Biochemist: What surface of the target does the binder cover?

Structural biologist: A mostly helical face of an HNH nuclease domain-containing protein from Lachnospiraceae, where a hydrophobic patch is bordered by polar and charged side chains. Every structure and every effect on binding we discuss is computed, not measured.

Biochemist: The target sequence is: MKRRKRKENLKNLIWAKTNGICAKCGRAVEIDKRTIDHFIPKYHGGTDDIRNLIPLCKACNRAKSSRLMSIEECCPFLDEEYKIEIRKYVGRK

The starting minibinder, 92 residues long, is: NPSEPLTEEEMKEYFRLMRRLIPGLSEEEEKEHEEVIKELRKRPESEDAQLFKIALRGIMRAQKEGRREDMKLILSSMADLLSEVYEEVKKE

Here is the predicted structure of the unmutated complex.
Amino acid sequence: MKRRKRKENLKNLIWAKTNGICAKCGRAVEIDKRTIDHFIPKYHGGTDDIRNLIPLCKACNRAKSSRLMSIEECCPFLDEEYKIEIRKYVGRK
Amino acid sequence: NPSEPLTEEEMKEYFRLMRRLIPGLSEEEEKEHEEVIKELRKRPESEDAQLFKIALRGIMRAQKEGRREDMKLILSSMADLLSEVYEEVKKE
Repeated sequence: MKRRKRKENLKNLIWAKTNGICAKCGRAVEIDKRTIDHFIPKYHGGTDDIRNLIPLCKACNRAKSSRLMSIEECCPFLDEEYKIEIRKYVGRK
Repeated sequence: NPSEPLTEEEMKEYFRLMRRLIPGLSEEEEKEHEEVIKELRKRPESEDAQLFKIALRGIMRAQKEGRREDMKLILSSMADLLSEVYEEVKKE
């Protein structure tokens, strides 16, 4: 119960990055269709760092899968301030 | 930037929005949230501090665009997170 509520709250907060639009395709997305994607997929060593979490609709999430993408391919509709944070995340260590 | 320190104005804005948009916030809940926010100000790069700033930015944008339901969703999600963080800190 708490873990599901926590995951739901995290999703809502990550989606506040774009105020309800998919970062990849730019479409408004209903709450129950919203997903969180890892910019650097866990398969490639990506973590749950907030900077690595991208609001994507289900279709864009599936299309990205576990591939590495550039910021402009993955999340062109993300505000520049959040793209800067991704670059900091990618460049650390 | 989400990783920059929380300001006192941001903290005050959170409580102004909570009182207006989320009825039933108790004085005890406000004190609990205030304590958590003070701790988040000490660690501006922490996950919870980043989430708080993301939420406030999103709420302000939704308010500017007249999207009350989005404001309430983001705000209630943040309030629940702060209460959850408080309970975790209390157990430690």

How do they meet?

Structural biologist: Mainly through the binder's helices 3 and 4, which lie over target L13, A16 and I50 and reach out to target N12, N19, D79 and E81. Each trial mutates the running best, initially the starting design, and is compared with it.

Biochemist: The first trial combines S3N, G58L and A62V. What do the original residues touch?

Structural biologist: Loop residue S3 hydrogen-bonds to target E85. In helix 3, G58 grazes target A16 and N19, and A62 grazes that same N19. The mutant is predicted to bind much more weakly. L58 reaches target A16, K17 and Y82, but N3 and V62 hold no lasting contact, and binder P2 leaves the target. Leucine may crowd a close approach, though no mutation is isolated.

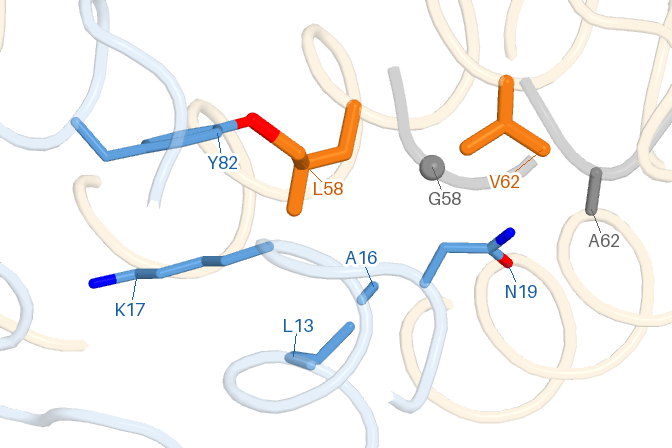
G58L and A62V near target A16, K17, N19 and Y82, with old side chains in gray, new ones in orange and target residues in blue. These views use one predicted model apiece and draw its polar contacts as dashes; the text counts only contacts that most of the models share.

Biochemist: What about R61K, in helix 3?

Structural biologist: R61 rests against target N19 and forms a salt bridge with target D79. Predicted binding is about the same. Lysine gives up the N19 contact but keeps the bridge, so either positive side chain seems to serve.

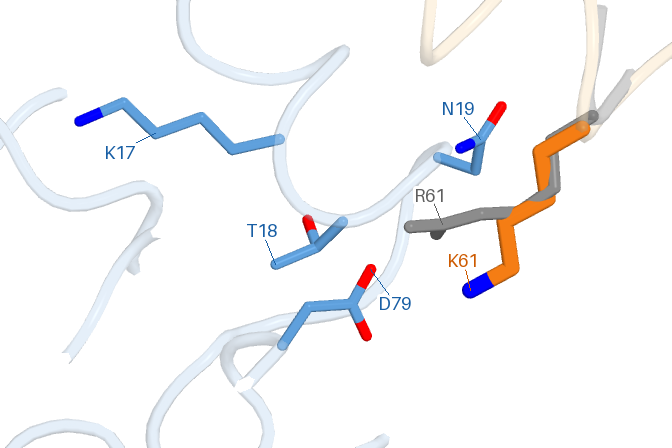
R61K with target N19 and D79.

Biochemist: And I54W, in the same helix?

Structural biologist: I54 nestles among target A16, K17 and Y82. The mutation is computed to be strongly unfavorable. Tryptophan leaves A16 and spreads toward target I50, R51 and E85, while binder Q50 loses target I50. The ring is probably too bulky to sit where isoleucine does.

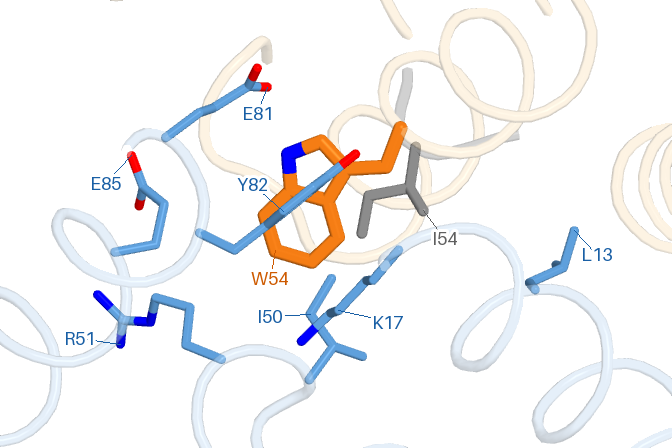
I54W with target K17, I50, R51, Y82 and E85.

Biochemist: What happens in helix 4 with S77G?

Structural biologist: S77 lies against target N9 and L13 and hydrogen-bonds to target N12. This version is predicted to bind worse. Glycine only brushes N9 and L13 and has no hydroxyl to offer N12. It also tends to destabilize helices, which may add to the cost.

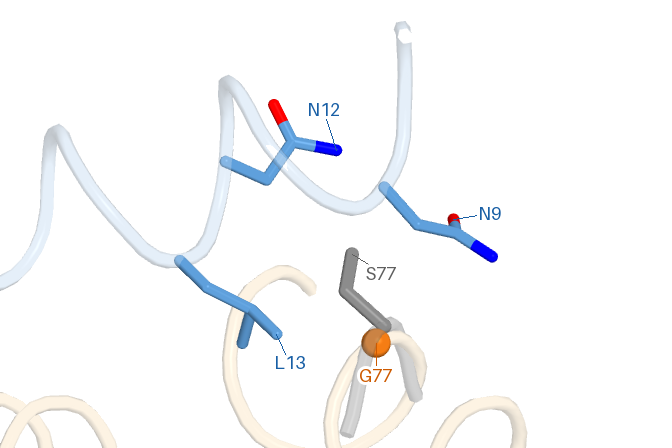
S77G with target N9, N12 and L13.

Biochemist: How does I74L fare?

Structural biologist: I74, in helix 4, covers target A16. With leucine, the design is predicted to bind more weakly. A16 is still covered, and binder M78 loses target L13, but that also happens with R61K at no evident cost. The contacts leave this result unexplained.

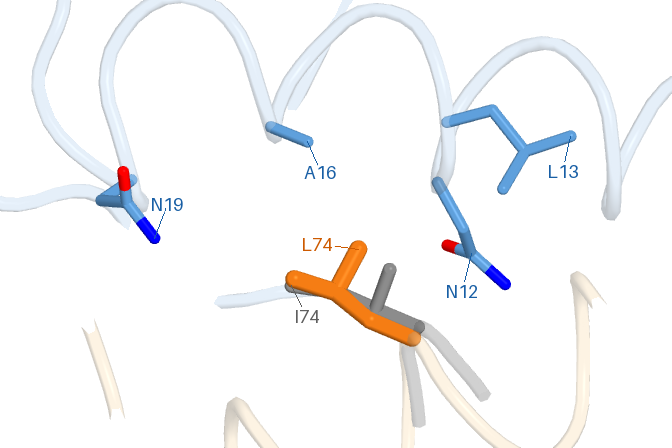
I74L with target N12, L13, A16 and N19.

Biochemist: Back at position 77, what about S77D?

Structural biologist: It replaces the serine that meets target N9, N12 and L13, and it is computed to be very unfavorable. Aspartate keeps those neighbors and even the N12 hydrogen bond, while binder D80 loses its salt bridge to target K5. Partly burying a negative charge beside a leucine probably costs more than the hydrogen bond repays.

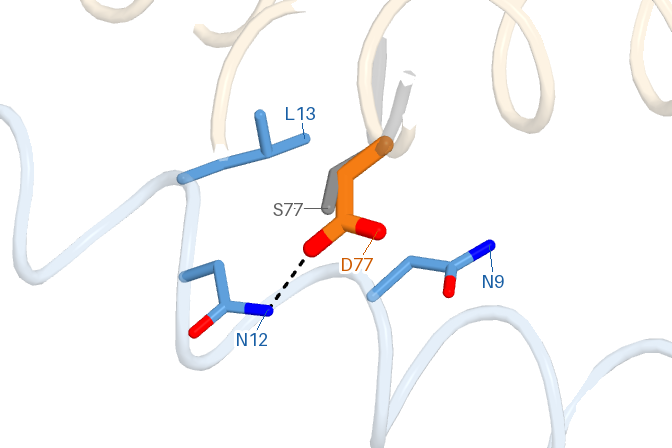
S77D with target N9, N12 and L13.

Biochemist: Suppose S77D comes together with I54A and L73D.

Structural biologist: Besides the serine, that changes I54, on target A16, K17 and Y82, and helix 4's L73, on target N12 and I31. The combination is predicted to bind far worse. No reliable bound arrangement emerges, so I can't describe new contacts. Losing hydrophobic surface while adding charge is a plausible cause, but S77D is already costly alone.

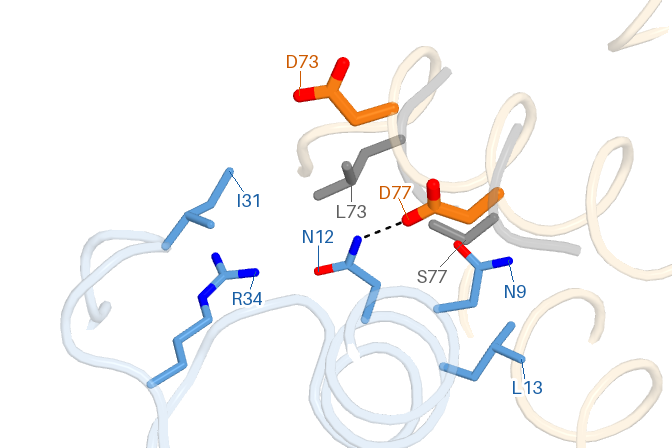
S77D and L73D with target N9, N12, L13 and I31.

Biochemist: What does A62Y do?

Structural biologist: A62 only skims target N19, and the mutation leaves predicted binding essentially unchanged. Tyrosine lies against N19 and hydrogen-bonds to target D79, while binder R67 loses N19 and binder R57 loses its bridge to target E81. This edge seems to have room for a ring, with gains and losses roughly cancelling.

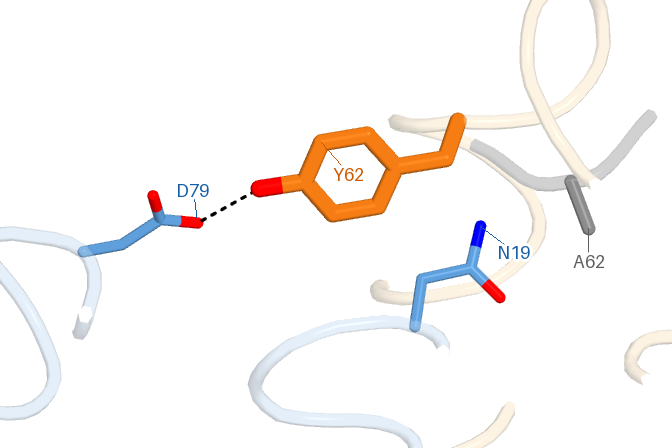
A62Y with target N19 and D79.

Biochemist: Now take S3T, I54L and D80L together.

Structural biologist: S3 bonds to target E85, I54 sits on target A16, K17 and Y82, and D80, in helix 4, pairs with target K5. The set is computed to be unfavorable. T3 has no persistent partner, L80 trades the salt bridge for contact with target N9, and L54 shifts to target I14 and K17. Leucine's different branching may fit less well there, but any of these changes could be responsible.

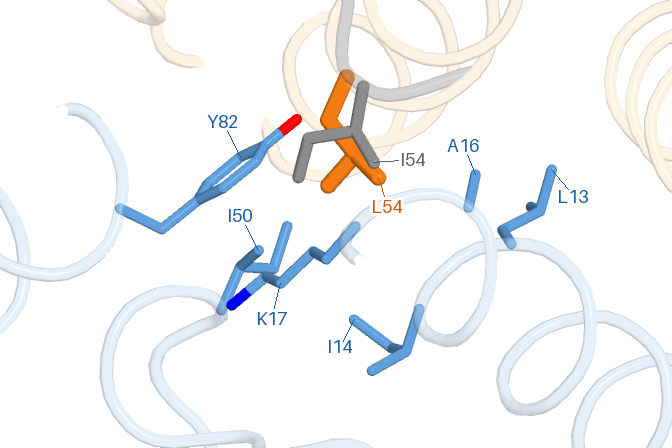
I54L with target I14, A16, K17 and Y82.

Biochemist: And R61Y with S77I and M78I?

Structural biologist: R61 meets target N19 and D79, S77 meets target N9, N12 and L13, and M78, in helix 4, touches that L13. Much weaker binding is predicted. Y61 loses the salt bridge, I77 loses the hydrogen bond, and I78 comes off the target. Binder L73 and I74 also lose contacts, so the adjacent branched side chains may disturb the seating of helix 4, though their share is unknown.

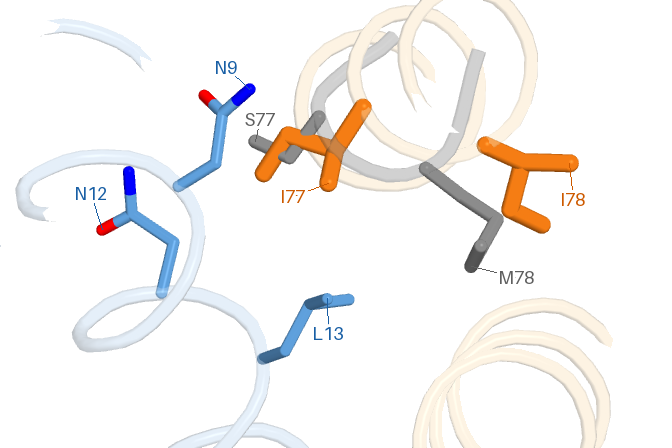
S77I and M78I with target N9, N12 and L13.

Biochemist: What about L73V alone?

Structural biologist: L73 spans target N12 and I31. The mutation is computed to be roughly neutral. Valine keeps N12 but no longer reaches I31, and binder S77 gains a hydrogen bond to target N9. The I31 contact appears dispensable.

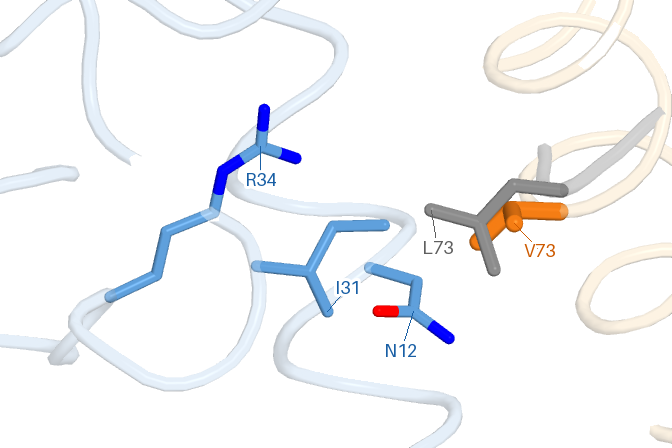
L73V with target N12 and I31.

Biochemist: How about L51A, R57K and E84S?

Structural biologist: In helix 3, L51 covers target L10, L13 and I50, and R57 bridges to target D79 and E81 while leaning on target Y82. E84, in helix 5, pairs with target R6. Together the mutations are predicted to make binding much worse. K57 keeps its salt bridges but leaves Y82, and A51 and S84 hardly reach their partners. I suspect the uncovered hydrophobic patch, although the lost R6 bridge could matter too.

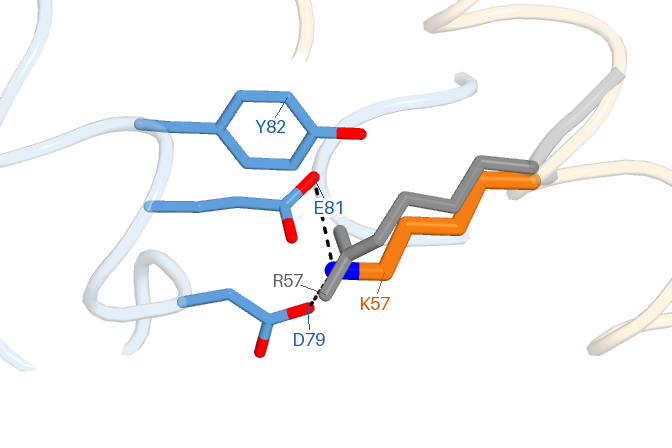
R57K with target D79, E81 and Y82.

Biochemist: What happens with A55I?

Structural biologist: A55, in helix 3, makes light contact with target L13 and A16. The mutant is predicted to bind far more weakly. Isoleucine presses on L13, but binder L51 loses target L10 and binder I54 loses target Y82. The added bulk probably wedges its neighbors away from the surface.

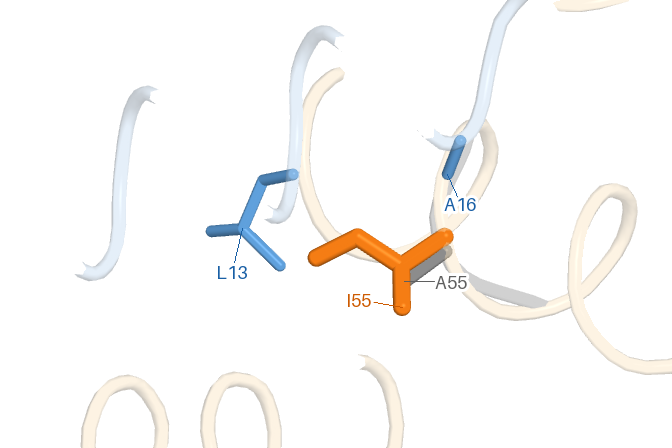
A55I with target L13 and A16.

Biochemist: And S77Y?

Structural biologist: Again the starting point is serine against target N9 and L13, bonded to target N12. Tyrosine is computed to be unfavorable. It touches target R4, N12 and L13 and makes a backbone hydrogen bond with target N9, but the N12 bond goes and binder L73 loses its partners. Taken with glycine and aspartate, this suggests a site suited to a small, uncharged hydrogen-bonding side chain.

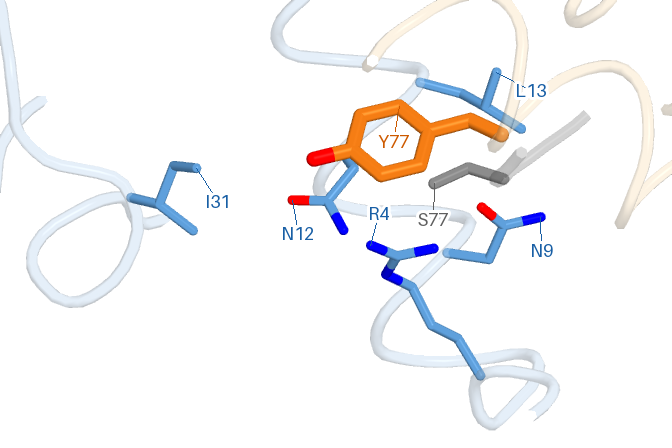
S77Y with target R4, N9, N12 and L13.

Biochemist: What comes of L51K, R67N and E84I?

Structural biologist: L51 lies on target L10, L13 and I50, loop residue R67 touches target N19, and E84 bridges to target R6. This design is predicted to bind worse. K51 keeps L13 and I50 but loses L10, N67 scarcely reaches N19, and I84 touches R6 without a charge to pair. A charge on the hydrophobic patch and the missing bridge are both plausible causes.

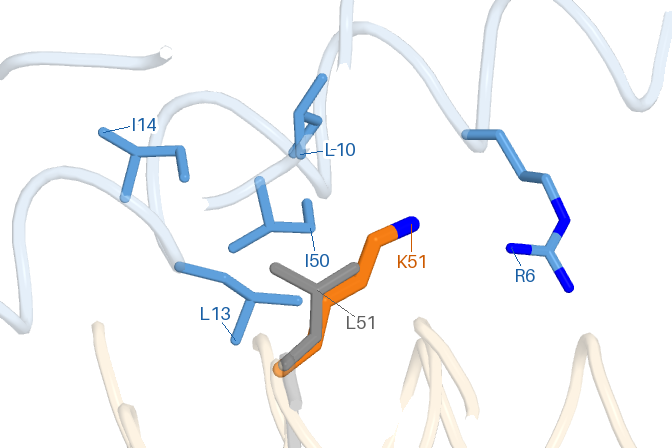
L51K with target L10, L13 and I50.

Biochemist: What does R57L do by itself?

Structural biologist: R57 forms salt bridges with target D79 and E81 and contacts target Y82. The mutant is predicted to bind about as well as the running best. Leucine keeps only a glancing contact with Y82. Exposed salt bridges often give little net benefit because water competes for the charges, and that may apply here.

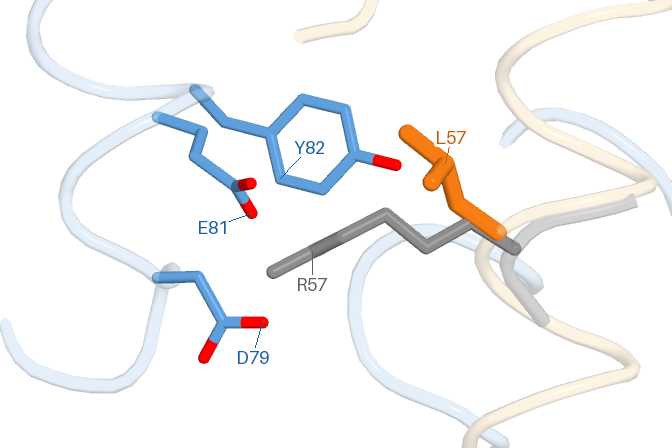
R57L with target D79, E81 and Y82.

Biochemist: Consider E8K, Q63D and D70R.

Structural biologist: They sit in helices 1, 3 and 4 respectively, and none of the original residues holds a lasting target contact. The design is predicted to bind more tightly and becomes the running best, with all three mutations carried forward. R70 lies against target N19 and hydrogen-bonds to its backbone, while K8 and D63 stay off the target. Binder R41 gains a bridge to target E81 and binder P44 a backbone hydrogen bond with target R51, though binder P2 lets go. Arginine's reach is an appealing explanation, but it isn't tested alone.

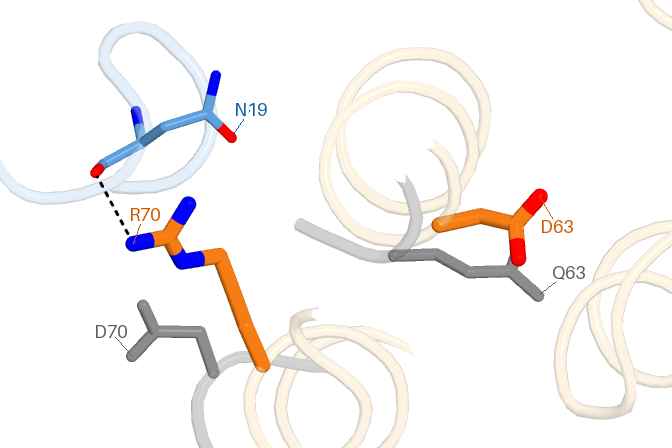
D70R and Q63D with target N19.

Biochemist: On that background, what about L82F?

Structural biologist: Binder L82 is a loop residue with no regular target contact. The mutation is computed to be favorable, and it is kept in the new running best. Phenylalanine doesn't engage the target either. Binder L51 and I54 gain contact with target L13 as binder S77 loses it, and binder D80 shifts from target K5 to N9. The effect is presumably indirect, perhaps through packing within the binder.

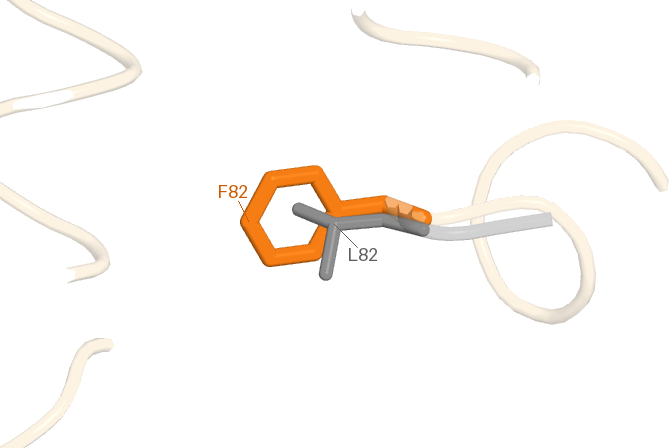
L82F, with no target residue close enough to be drawn.

Biochemist: And L51M, A55M and R70N?

Structural biologist: L51 now covers target L13 and I50, A55 brushes that L13, and R70 bonds to the backbone of target N19, close to the like-charged target R34. Binding is predicted to be weaker. The methionines keep much the same contacts, N70 still hydrogen-bonds to N19 but no longer lies against it, and binder L81 loses target L13. Poorer packing may be the reason, though the mutations can't be separated.

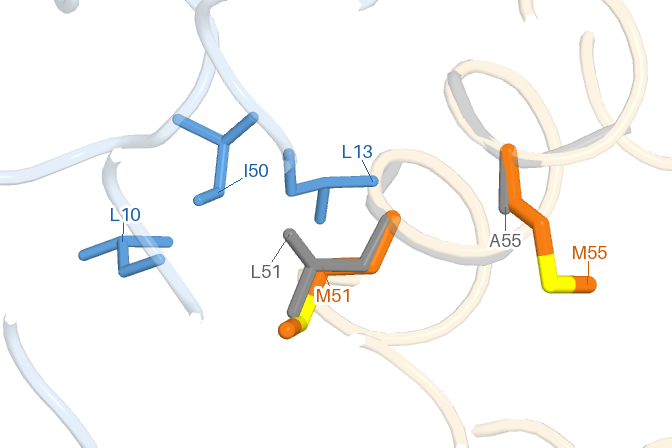
L51M and A55M with target L10, L13 and I50.

Biochemist: Which design is best overall?

Structural biologist: The one carrying E8K, Q63D, D70R and L82F. It is predicted to bind better than the start, and its interface is modelled with confidence.

Its sequence is: NPSEPLTKEEMKEYFRLMRRLIPGLSEEEEKEHEEVIKELRKRPESEDAQLFKIALRGIMRADKEGRRERMKLILSSMADLFSEVYEEVKKE

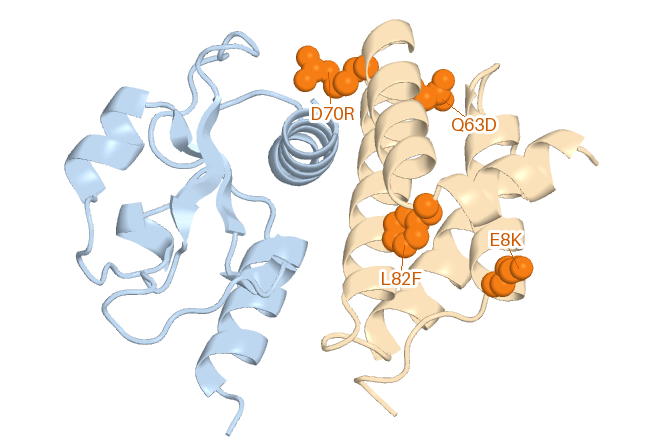
The final complex, with the target in pale blue, the binder in pale orange and the side chains that differ from the start as orange spheres.

Biochemist: So what does this target want from a binder?

Structural biologist: The predictions favor a close hydrophobic fit over target L13, A16 and I50, supplied by binder L51, I54, I74, M78 and L81. Shape seems to matter, with isoleucine preferred over tryptophan at 54 and over leucine at 74. They also favor a small alanine at binder position 55 and serine at 77, bonded to target N12. The evidence for leucine at 51 and glycine at 58 comes only from combined mutations.

The rim is more forgiving, since binder positions 57, 61, 62 and 73 each tolerate a substitution. The best design offers positive side chains to target D79 and E81, places R70 on target N19, and has F82 behind the interface. The predictions argue against extra bulk at 54, 55 or 77, against glycine or a negative charge at 77, and against assuming that more contacts mean tighter binding.